User: The target is an LpdD-like chaperone-like domain-containing protein from Bacillota.

Target sequence: MDERIKLTQGTGKTALNYEITPVGKDILILLTGGDAHIGCTAIGDDGRLSSYTPQSHKDDALAIPLAKKVSQNLHCVCTVVAGFHLDDITREEIAEVVANAEQGMTQVLEAIEKN

Starting minibinder: NNSFDDQADGLPIVVPFPVYEIDENGNKVIKKEVAMFFAWLNDEETGEEYRFIFEAETEEDMKLLEEAKEMFEKYENGEITFEEYRAYLEELQQ

This is the structural model for those sequences.
């Protein structure tokens, strides 16, 4: 992969946006949705993980699986910065975000492999 | 604020990320079922936040995820206390 990749998984309020940047053989990903911000930063290294999530943020559920999966599948370092926020989010909308995150991990890997 | 701050305290979030492989016919098939579990508890009396993360890799681990849903329902309904649910989640993460 030689250039930044941008993709979106899902539609509407629960859509997730991915900005994937190559850093040599390694990968940097910015994952955002809703009111974008900086929440969790997760560093995956072929299954090894280090992360930080600021107090009161729950973006670790988005960042950690992606960092682990990308780093394991590509045998690289993958850093993910995730920030998703919706005011008054419902349990149904949370389920949509999680489903989008699951599909988004597959789409991210496929996009990187095509490049 | 992130997307989950205003939701039920202690709500389990499960993120599946199955491992795939390509079979001899070129089809993508699941090699291994994997999921990650997340839960966040806030102690209203002290203001402390607790984070619980568990990677489920085995069939036994997947059963633990179902049990966690049942335990959360008990906590949400007041059948077990904050301290009992927190202790359960600490054990699950182990």
């Amino acid at each position: 992969m030689d250039e930044r990749i941008k993709l979106t998984q899902g539609t509407g309020k629960t859509a997730l946006n991915y900005e994937i940047t190559p850093v040599g053989k390694d990968i940097l990903i910015l994952l955002t949705g809703g009111d974008a911000h900086i929440g969790c930063t997760a560093i995956g290294d072929d299954g090894r993980l280090s992360s930080y999530t600021p107090q009161s943020h729950k973006d670790d559920a988005l960042a950690i699986p992606l960092a682990k999966k990308v780093s394991q599948n590509l045998h690289c370092v993958c850093t993910v910065v995730a920030g998703f926020h919706l005011d008054d989010i419902t349990r149904e909308e949370i389920a949509e975000v999680v489903a989008n995150a699951e599909q988004g991990m597959t789409q991210v890997l496929e996009a990187i492999e095509k490049n | 604020n992130n997307s989950f701050d205003d939701q039920a305290d202690g709500l389990p979030i499960v993120v599946p990320f199955p491992v795939y492989e390509i079979d001899e016919n070129g089809n993508k098939v699941i090699k291994k079922e994997v999921a990650m579990f997340f839960a966040w508890l806030n102690d209203e009396e002290t203001g402390e936040e607790y984070r619980f993360i568990f990677e489920a890799e085995t069939e036994e681990d997947m059963k633990l995820l179902e049990e966690a849903k049942e335990m959360f329902e008990k906590y949400e309904n007041g059948e077990i206390t904050f301290e009992e649910y927190r202790a359960y989640l600490e054990e699950l993460q182990q």

All structures and binding outcomes here are predicted, not measured. What does P16K do in the binder's first strand?

Expert: The mutant is predicted to bind more tightly. P16 rests against target E102, whereas K16 hydrogen-bonds to it through the backbone. Proline has no amide hydrogen to donate, so the gain may owe more to removing proline than to adding charge. Binder F4 and P18 lose backbone bonds to target K58 and K69, but P16K is carried forward.

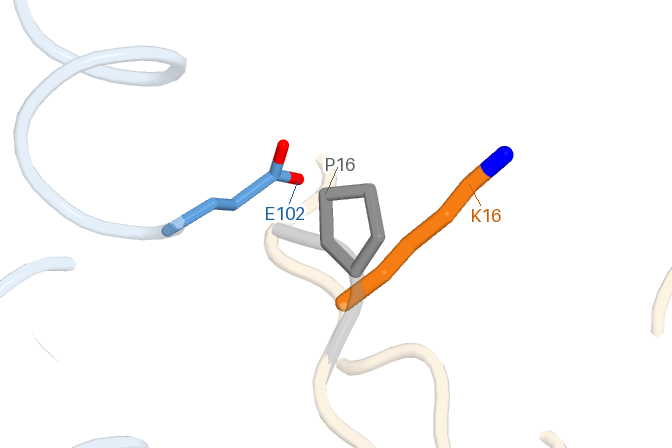
P16K beside target E102, with the old side chain gray, the new one orange and the target blue. In every panel, a dashed line is a polar contact in that particular model; the discussion ignores those that don't recur across predictions.

User: What about E49Y, in the third strand?

Expert: It ranks about level with the best design so far and is not kept. Glutamate hydrogen-bonds to the backbone of target S56. Tyrosine bonds to the H57 backbone instead and lies against Q55 and S56, apparently an even trade.

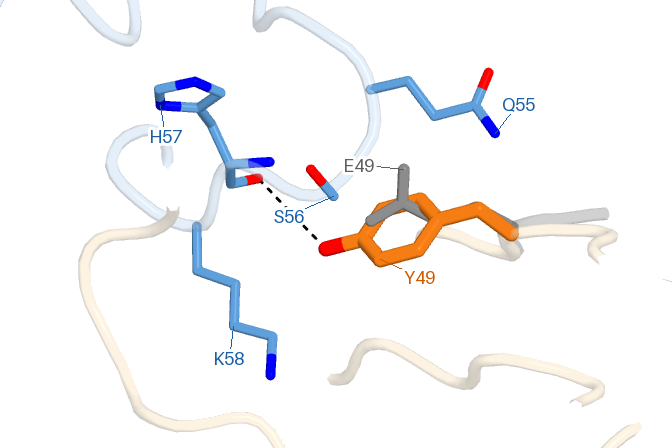
E49Y with target Q55, S56, H57 and K58.

User: And F38L, in the second strand?

Expert: The predicted effect is negative, so F38 stays. Its ring spans target D60, A61, I64 and P65, while leucine reaches only D60 and A61. Binder M36 also loses target I64. The smaller side chain probably leaves this helical surface poorly covered.

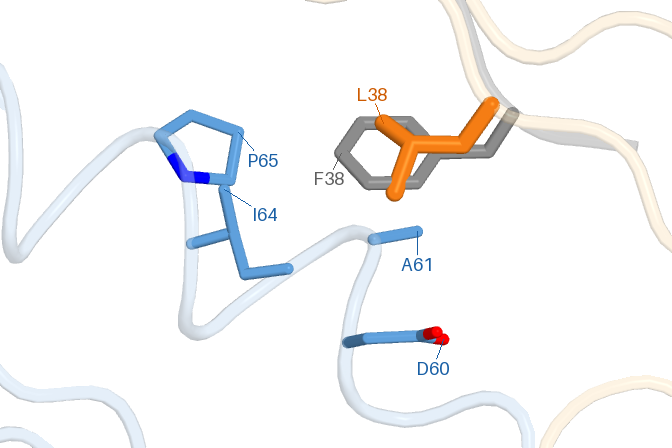
F38L with target D60, A61, I64 and P65.

User: How does G47L fare in the third strand?

Expert: It is predicted to be harmless, but brings no gain and is dropped. Glycine and leucine both only graze target Q55, suggesting that the added bulk has little to engage.

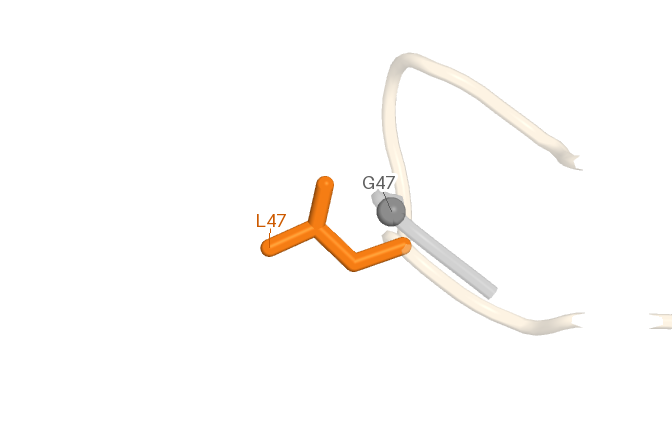
G47L, with no target residue near enough to draw.

User: What if F4W, in the N-terminal loop, comes with F17Y in the first strand?

Expert: This mutant is expected to be a stronger binder and becomes the best design so far. W4 retains target K58, I94 and V97, trades L62 for F84 and I89, and hydrogen-bonds to the K58 backbone. Y17 keeps the old ring's contacts with target P65, K69 and M105 and adds a hydrogen bond to Q72. Binder S3 also gains a backbone bond to target H85. Each edit gives an aromatic side chain a polar group, which may explain the gain, though neither can be credited alone.

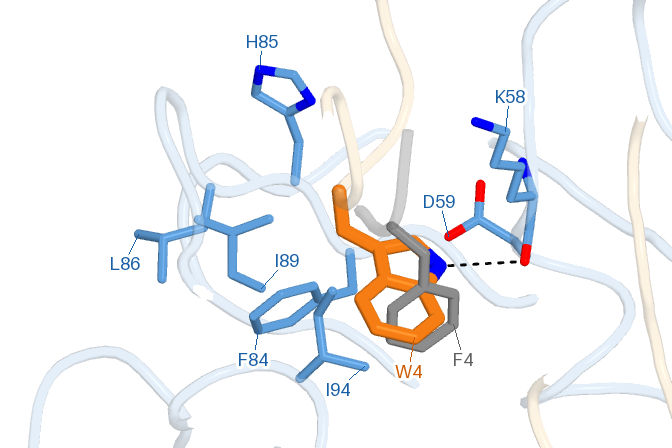
F4W, with the old binder laid onto the new pose, among target residues including K58, F84, I89 and I94.

User: What does F38L do on this new background?

Expert: It is again predicted to bind more weakly. Leucine gives up target I64 and P65 as before, and binder N2 loses target H57. The repeat supports a need for the ring's reach, and F38 remains.

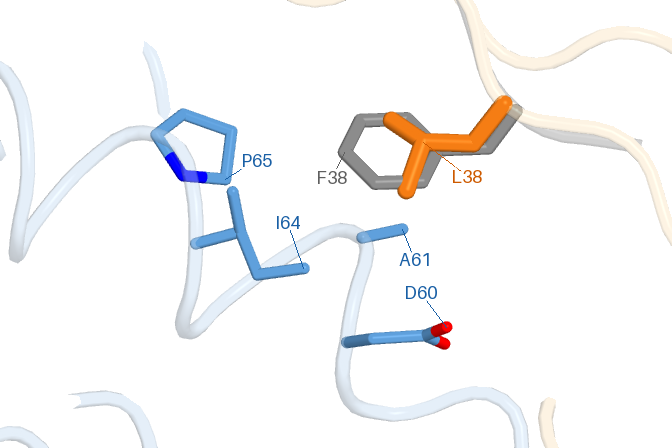
F38L beside target D60, A61, I64 and P65.

User: How about D9N in the N-terminal loop with I53Y in the third strand?

Expert: The pair is predicted to be harmful and is discarded. D9 only brushes target K58, and N9 has no lasting partner. I53 skims target D60 and I64, while Y53 presses against D60 and hydrogen-bonds to it. Elsewhere, binder V19 loses target Q72, and binder Y20 loses its backbone bond to target N73. Those losses may outweigh the new bond, but either edit could be responsible.

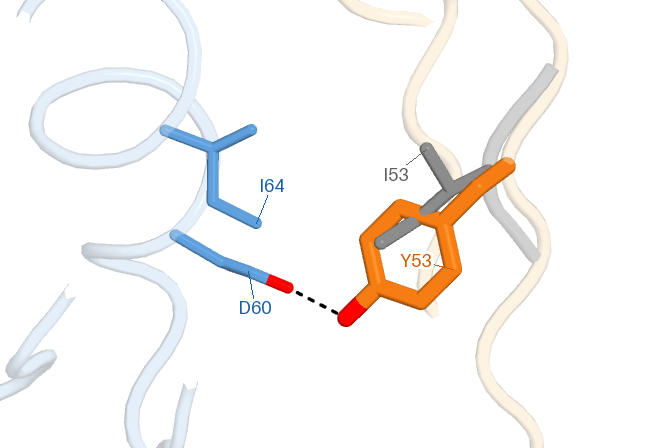
I53Y with target D60 and I64.

User: What happens with Q7Y, in the N-terminal loop?

Expert: The predicted effect is neutral, so Q7 stays. Glutamine hardly reaches target I89, whereas tyrosine settles against K58 and I94, and binder N2 gains backbone bonds to target D88 and I89. However, binder S3 loses its bond to target H85, and binder D5 nears the like-charged target D59, perhaps cancelling the benefit.

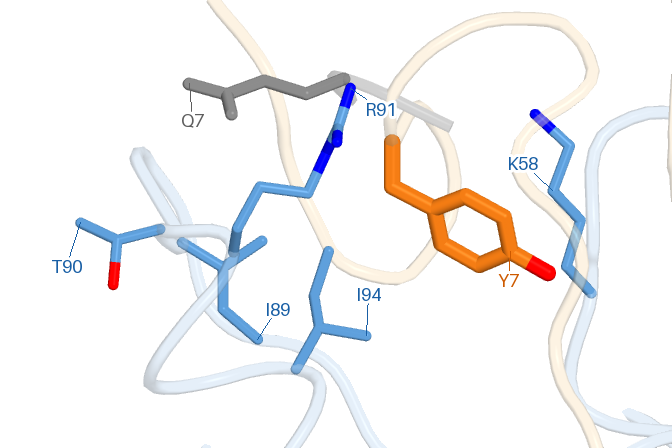
Q7Y with target K58, I89, T90, R91 and I94.

User: And S3T, in the same loop?

Expert: It ranks about the same and is set aside. Serine touches target H57 and K58 and makes a backbone bond to H85, while threonine only skirts H85, L86 and I89. The contacts do not explain why this costs so little.

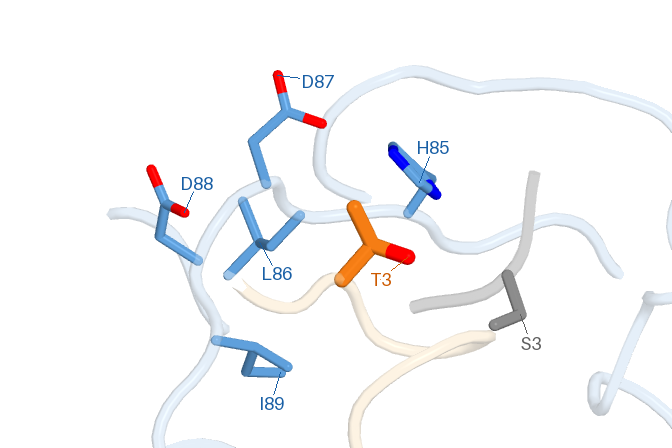
S3T, with the old binder laid onto the new pose, beside target H85 through I89.

User: What does E55Q do in the third strand?

Expert: The mutant is predicted to bind about as tightly, and E55 is retained. A salt bridge to target K68 becomes a hydrogen bond, so a neutral polar partner seems sufficient for this lysine.

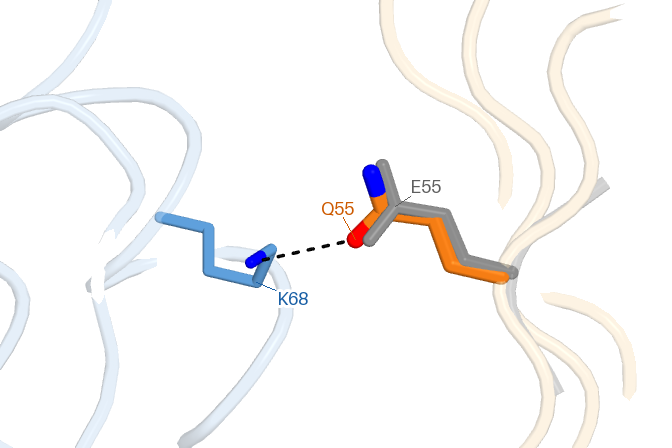
E55Q with target K68.

User: And R51K, in that same strand?

Expert: This one is expected to be a weaker binder, so R51 stays. Lysine preserves the salt bridge to target D60 but loses arginine's contact with T53 and its hydrogen bonds to the P54 and H57 backbones. Binder W40 also loses its bond to target D60 and its contact with A61. Charge alone seems insufficient: arginine's branched tip can bridge acceptors that lysine's compact amine cannot.

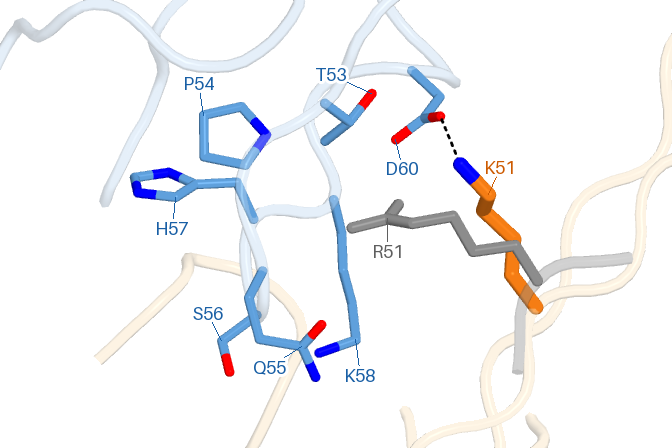
R51K with target T53 through K58 and D60.

User: How does V19R fare in the first strand?

Expert: It ranks lower and is dropped. Valine sits against target Q72, whereas arginine merely brushes K69. Binder Y17 loses its bond to target Q72, and binder P18 loses target K69. A long, positive side chain near that lysine may unsettle the strand.

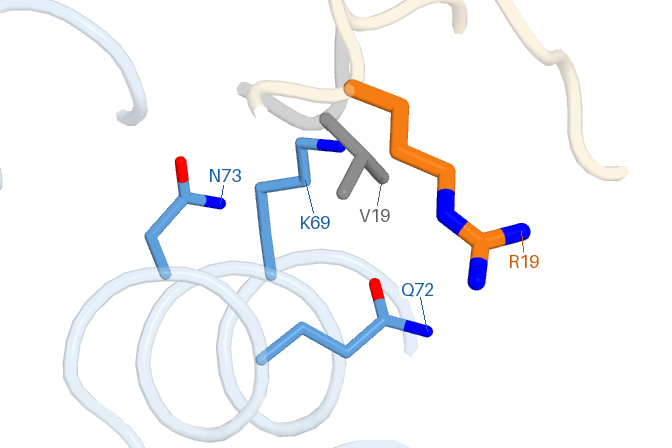
V19R with target K69, Q72 and N73.

User: What about I13F, also in the first strand?

Expert: The predicted effect is negative, and I13 remains. Isoleucine lightly touches target A61, I94 and V98, while phenylalanine makes firmer contact with I94 and V98. That looks favorable on a hydrophobic surface, so the contacts leave this result unexplained.

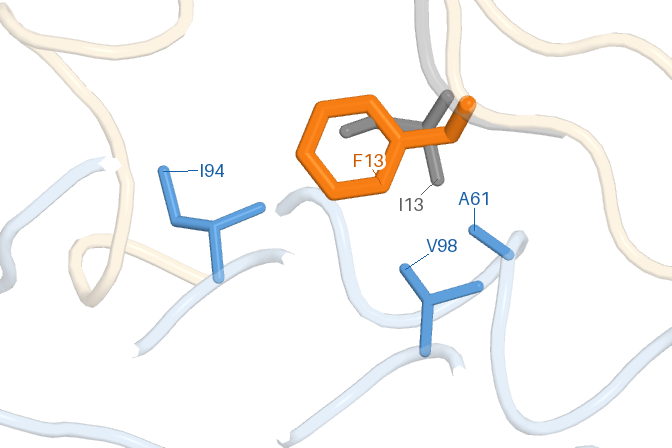
I13F with target A61, I94 and V98.

User: Suppose the loop reversion W4F is paired with M36I in the second strand?

Expert: Together they are predicted to be harmless, though neither is adopted. F4 keeps target K58, I89 and I94 but loses F84, V97 and the bond to the K58 backbone. I36 keeps target P65 and K68 but loses I64. Binder Y17 gains contact with target K68 and Q72, possibly compensating. Tryptophan therefore seems dispensable, at least in this pairing.

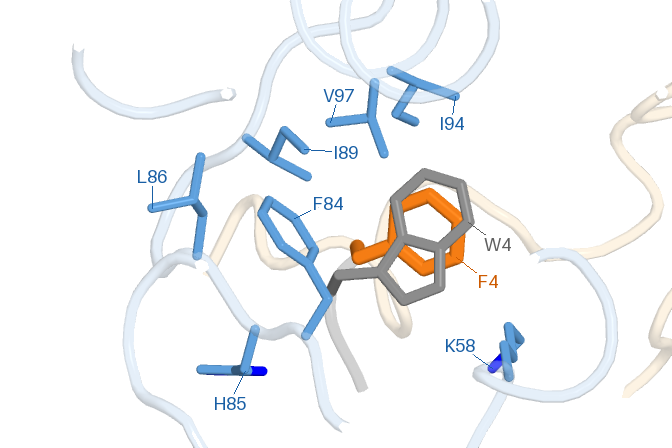
W4F among target residues including K58, F84, I89, I94 and V97.

User: What does P18E do in the first strand?

Expert: It is predicted to be helpful and joins the best design so far. Proline simply leans on target K69, while glutamate forms a salt bridge with it and a backbone hydrogen bond to N73. Binder K32 also gains a bond to target Q72. Both the complementary charge and a backbone freed from proline plausibly contribute.

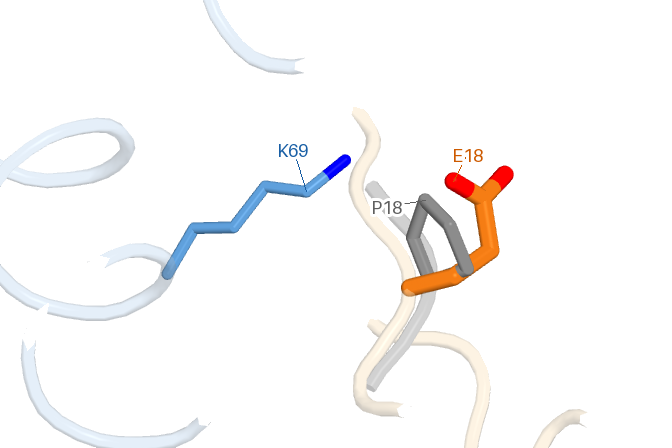
P18E with target K69.

User: How about N2K in the N-terminal loop with M36Y in the second strand?

Expert: The mutant ranks about level and is not carried forward. K2 loses asparagine's contact with target S56 and its backbone bond to H85. Y36 covers target I64, P65 and K68 as methionine does and adds a hydrogen bond to K68, while binder K32 loses target Q72. Gains and losses may balance.

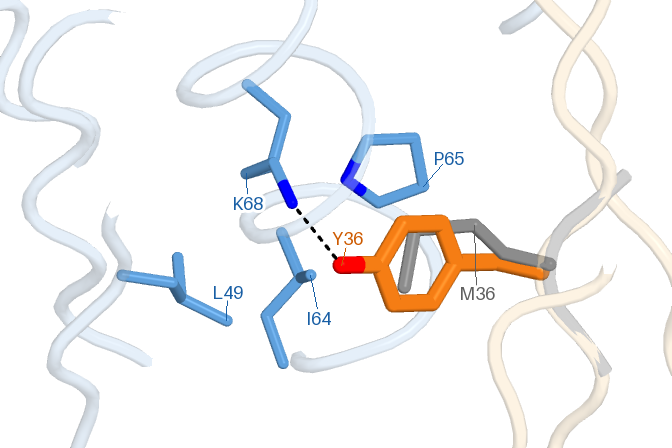
M36Y with target L49, I64, P65 and K68.

User: And F38M with E49T, in the second and third strands?

Expert: This mutant is predicted to bind more weakly and is discarded. M38 holds target A61 and P65 but loses D60 and I64. T49 bonds to the backbone of target Q55 rather than S56. Losing the ring fits the F38L results, although E49T may share the blame.

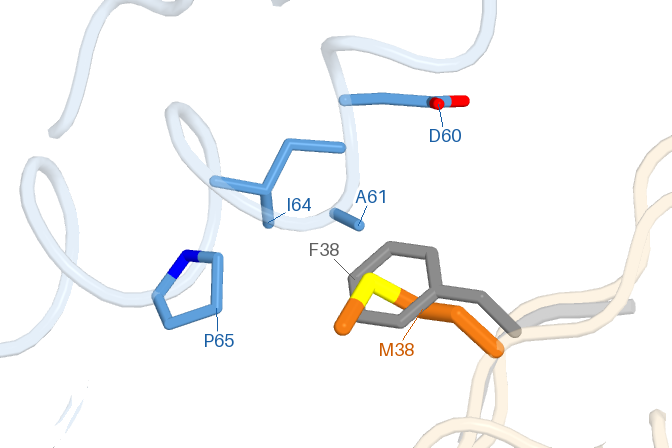
F38M with target D60, A61, I64 and P65.

User: What if the loop edit S3L accompanies E49Y?

Expert: The predicted effect is neutral, and neither is kept. L3 gives up serine's hydrogen bonds to target D59, F84 and H85, making only glancing contact. Y49 lies along target Q55 and S56 without glutamate's bond to the S56 backbone. These polar contacts appear replaceable.

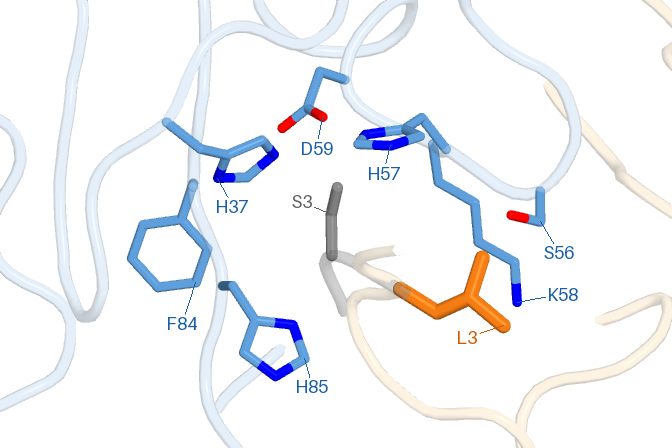
S3L with target residues including K58, D59, F84 and H85.

User: What about D5W in the N-terminal loop with F72Y in the first helix?

Expert: It is expected to be an equally strong binder, so nothing is carried forward. W5 exchanges a backbone bond to target K58 for contact with K58, A61 and I94. Y72 hydrogen-bonds to target R91, where phenylalanine rests against it. Each edit swaps one interaction for another, and their separate effects are unknown.

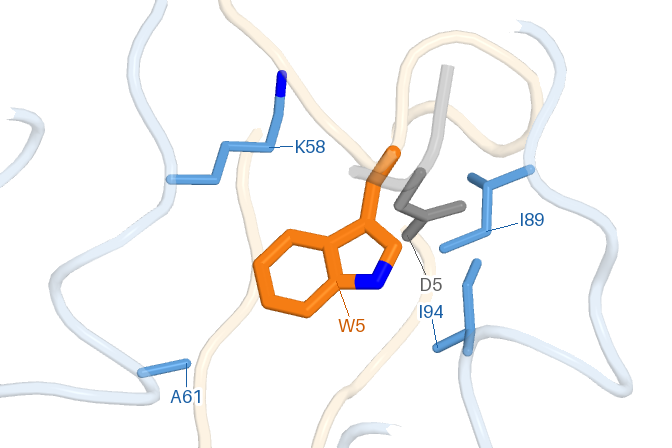
D5W with target K58, A61, I89 and I94.

User: Which design is best overall, and what does this target want from a binder?

Expert: The design carrying F4W, P16K, F17Y and P18E ranks far higher than the start, and its interface is predicted with confidence.

Final sequence: NNSWDDQADGLPIVVKYEVYEIDENGNKVIKKEVAMFFAWLNDEETGEEYRFIFEAETEEDMKLLEEAKEMFEKYENGEITFEEYRAYLEELQQ

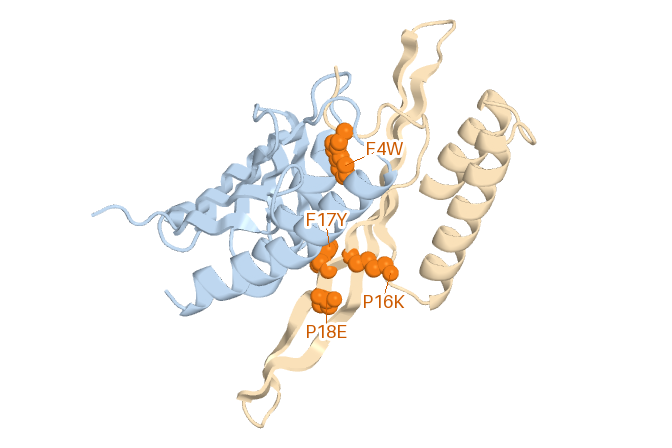
The whole final complex, with the target pale blue, the binder pale orange and the side chains from F4W, P16K, F17Y and P18E as orange spheres.

The predictions favor an aromatic ring at binder position 38 covering target D60, A61, I64 and P65, flanked by binder M36 and W40. Beside this patch, they favor arginine at binder position 51, which pairs with target D60 while hydrogen-bonding to the neighboring loop's backbone.

Along the binder's first strand, they favor replacing the prolines with residues that make backbone bonds: K16 toward target E102, and E18 toward target N73, with its acid meeting K69. Aromatics that can hydrogen-bond at binder positions 4 and 17 are favored as a pair, facing target K58 and I94, and target K69 and Q72, respectively.

They disfavor leucine at binder position 38, lysine at 51, arginine in place of the compact V19, and phenylalanine at 13. The edits tried at binder positions 3, 7, 47 and 55 make little predicted difference, and extra contact alone is no reliable sign of a better design.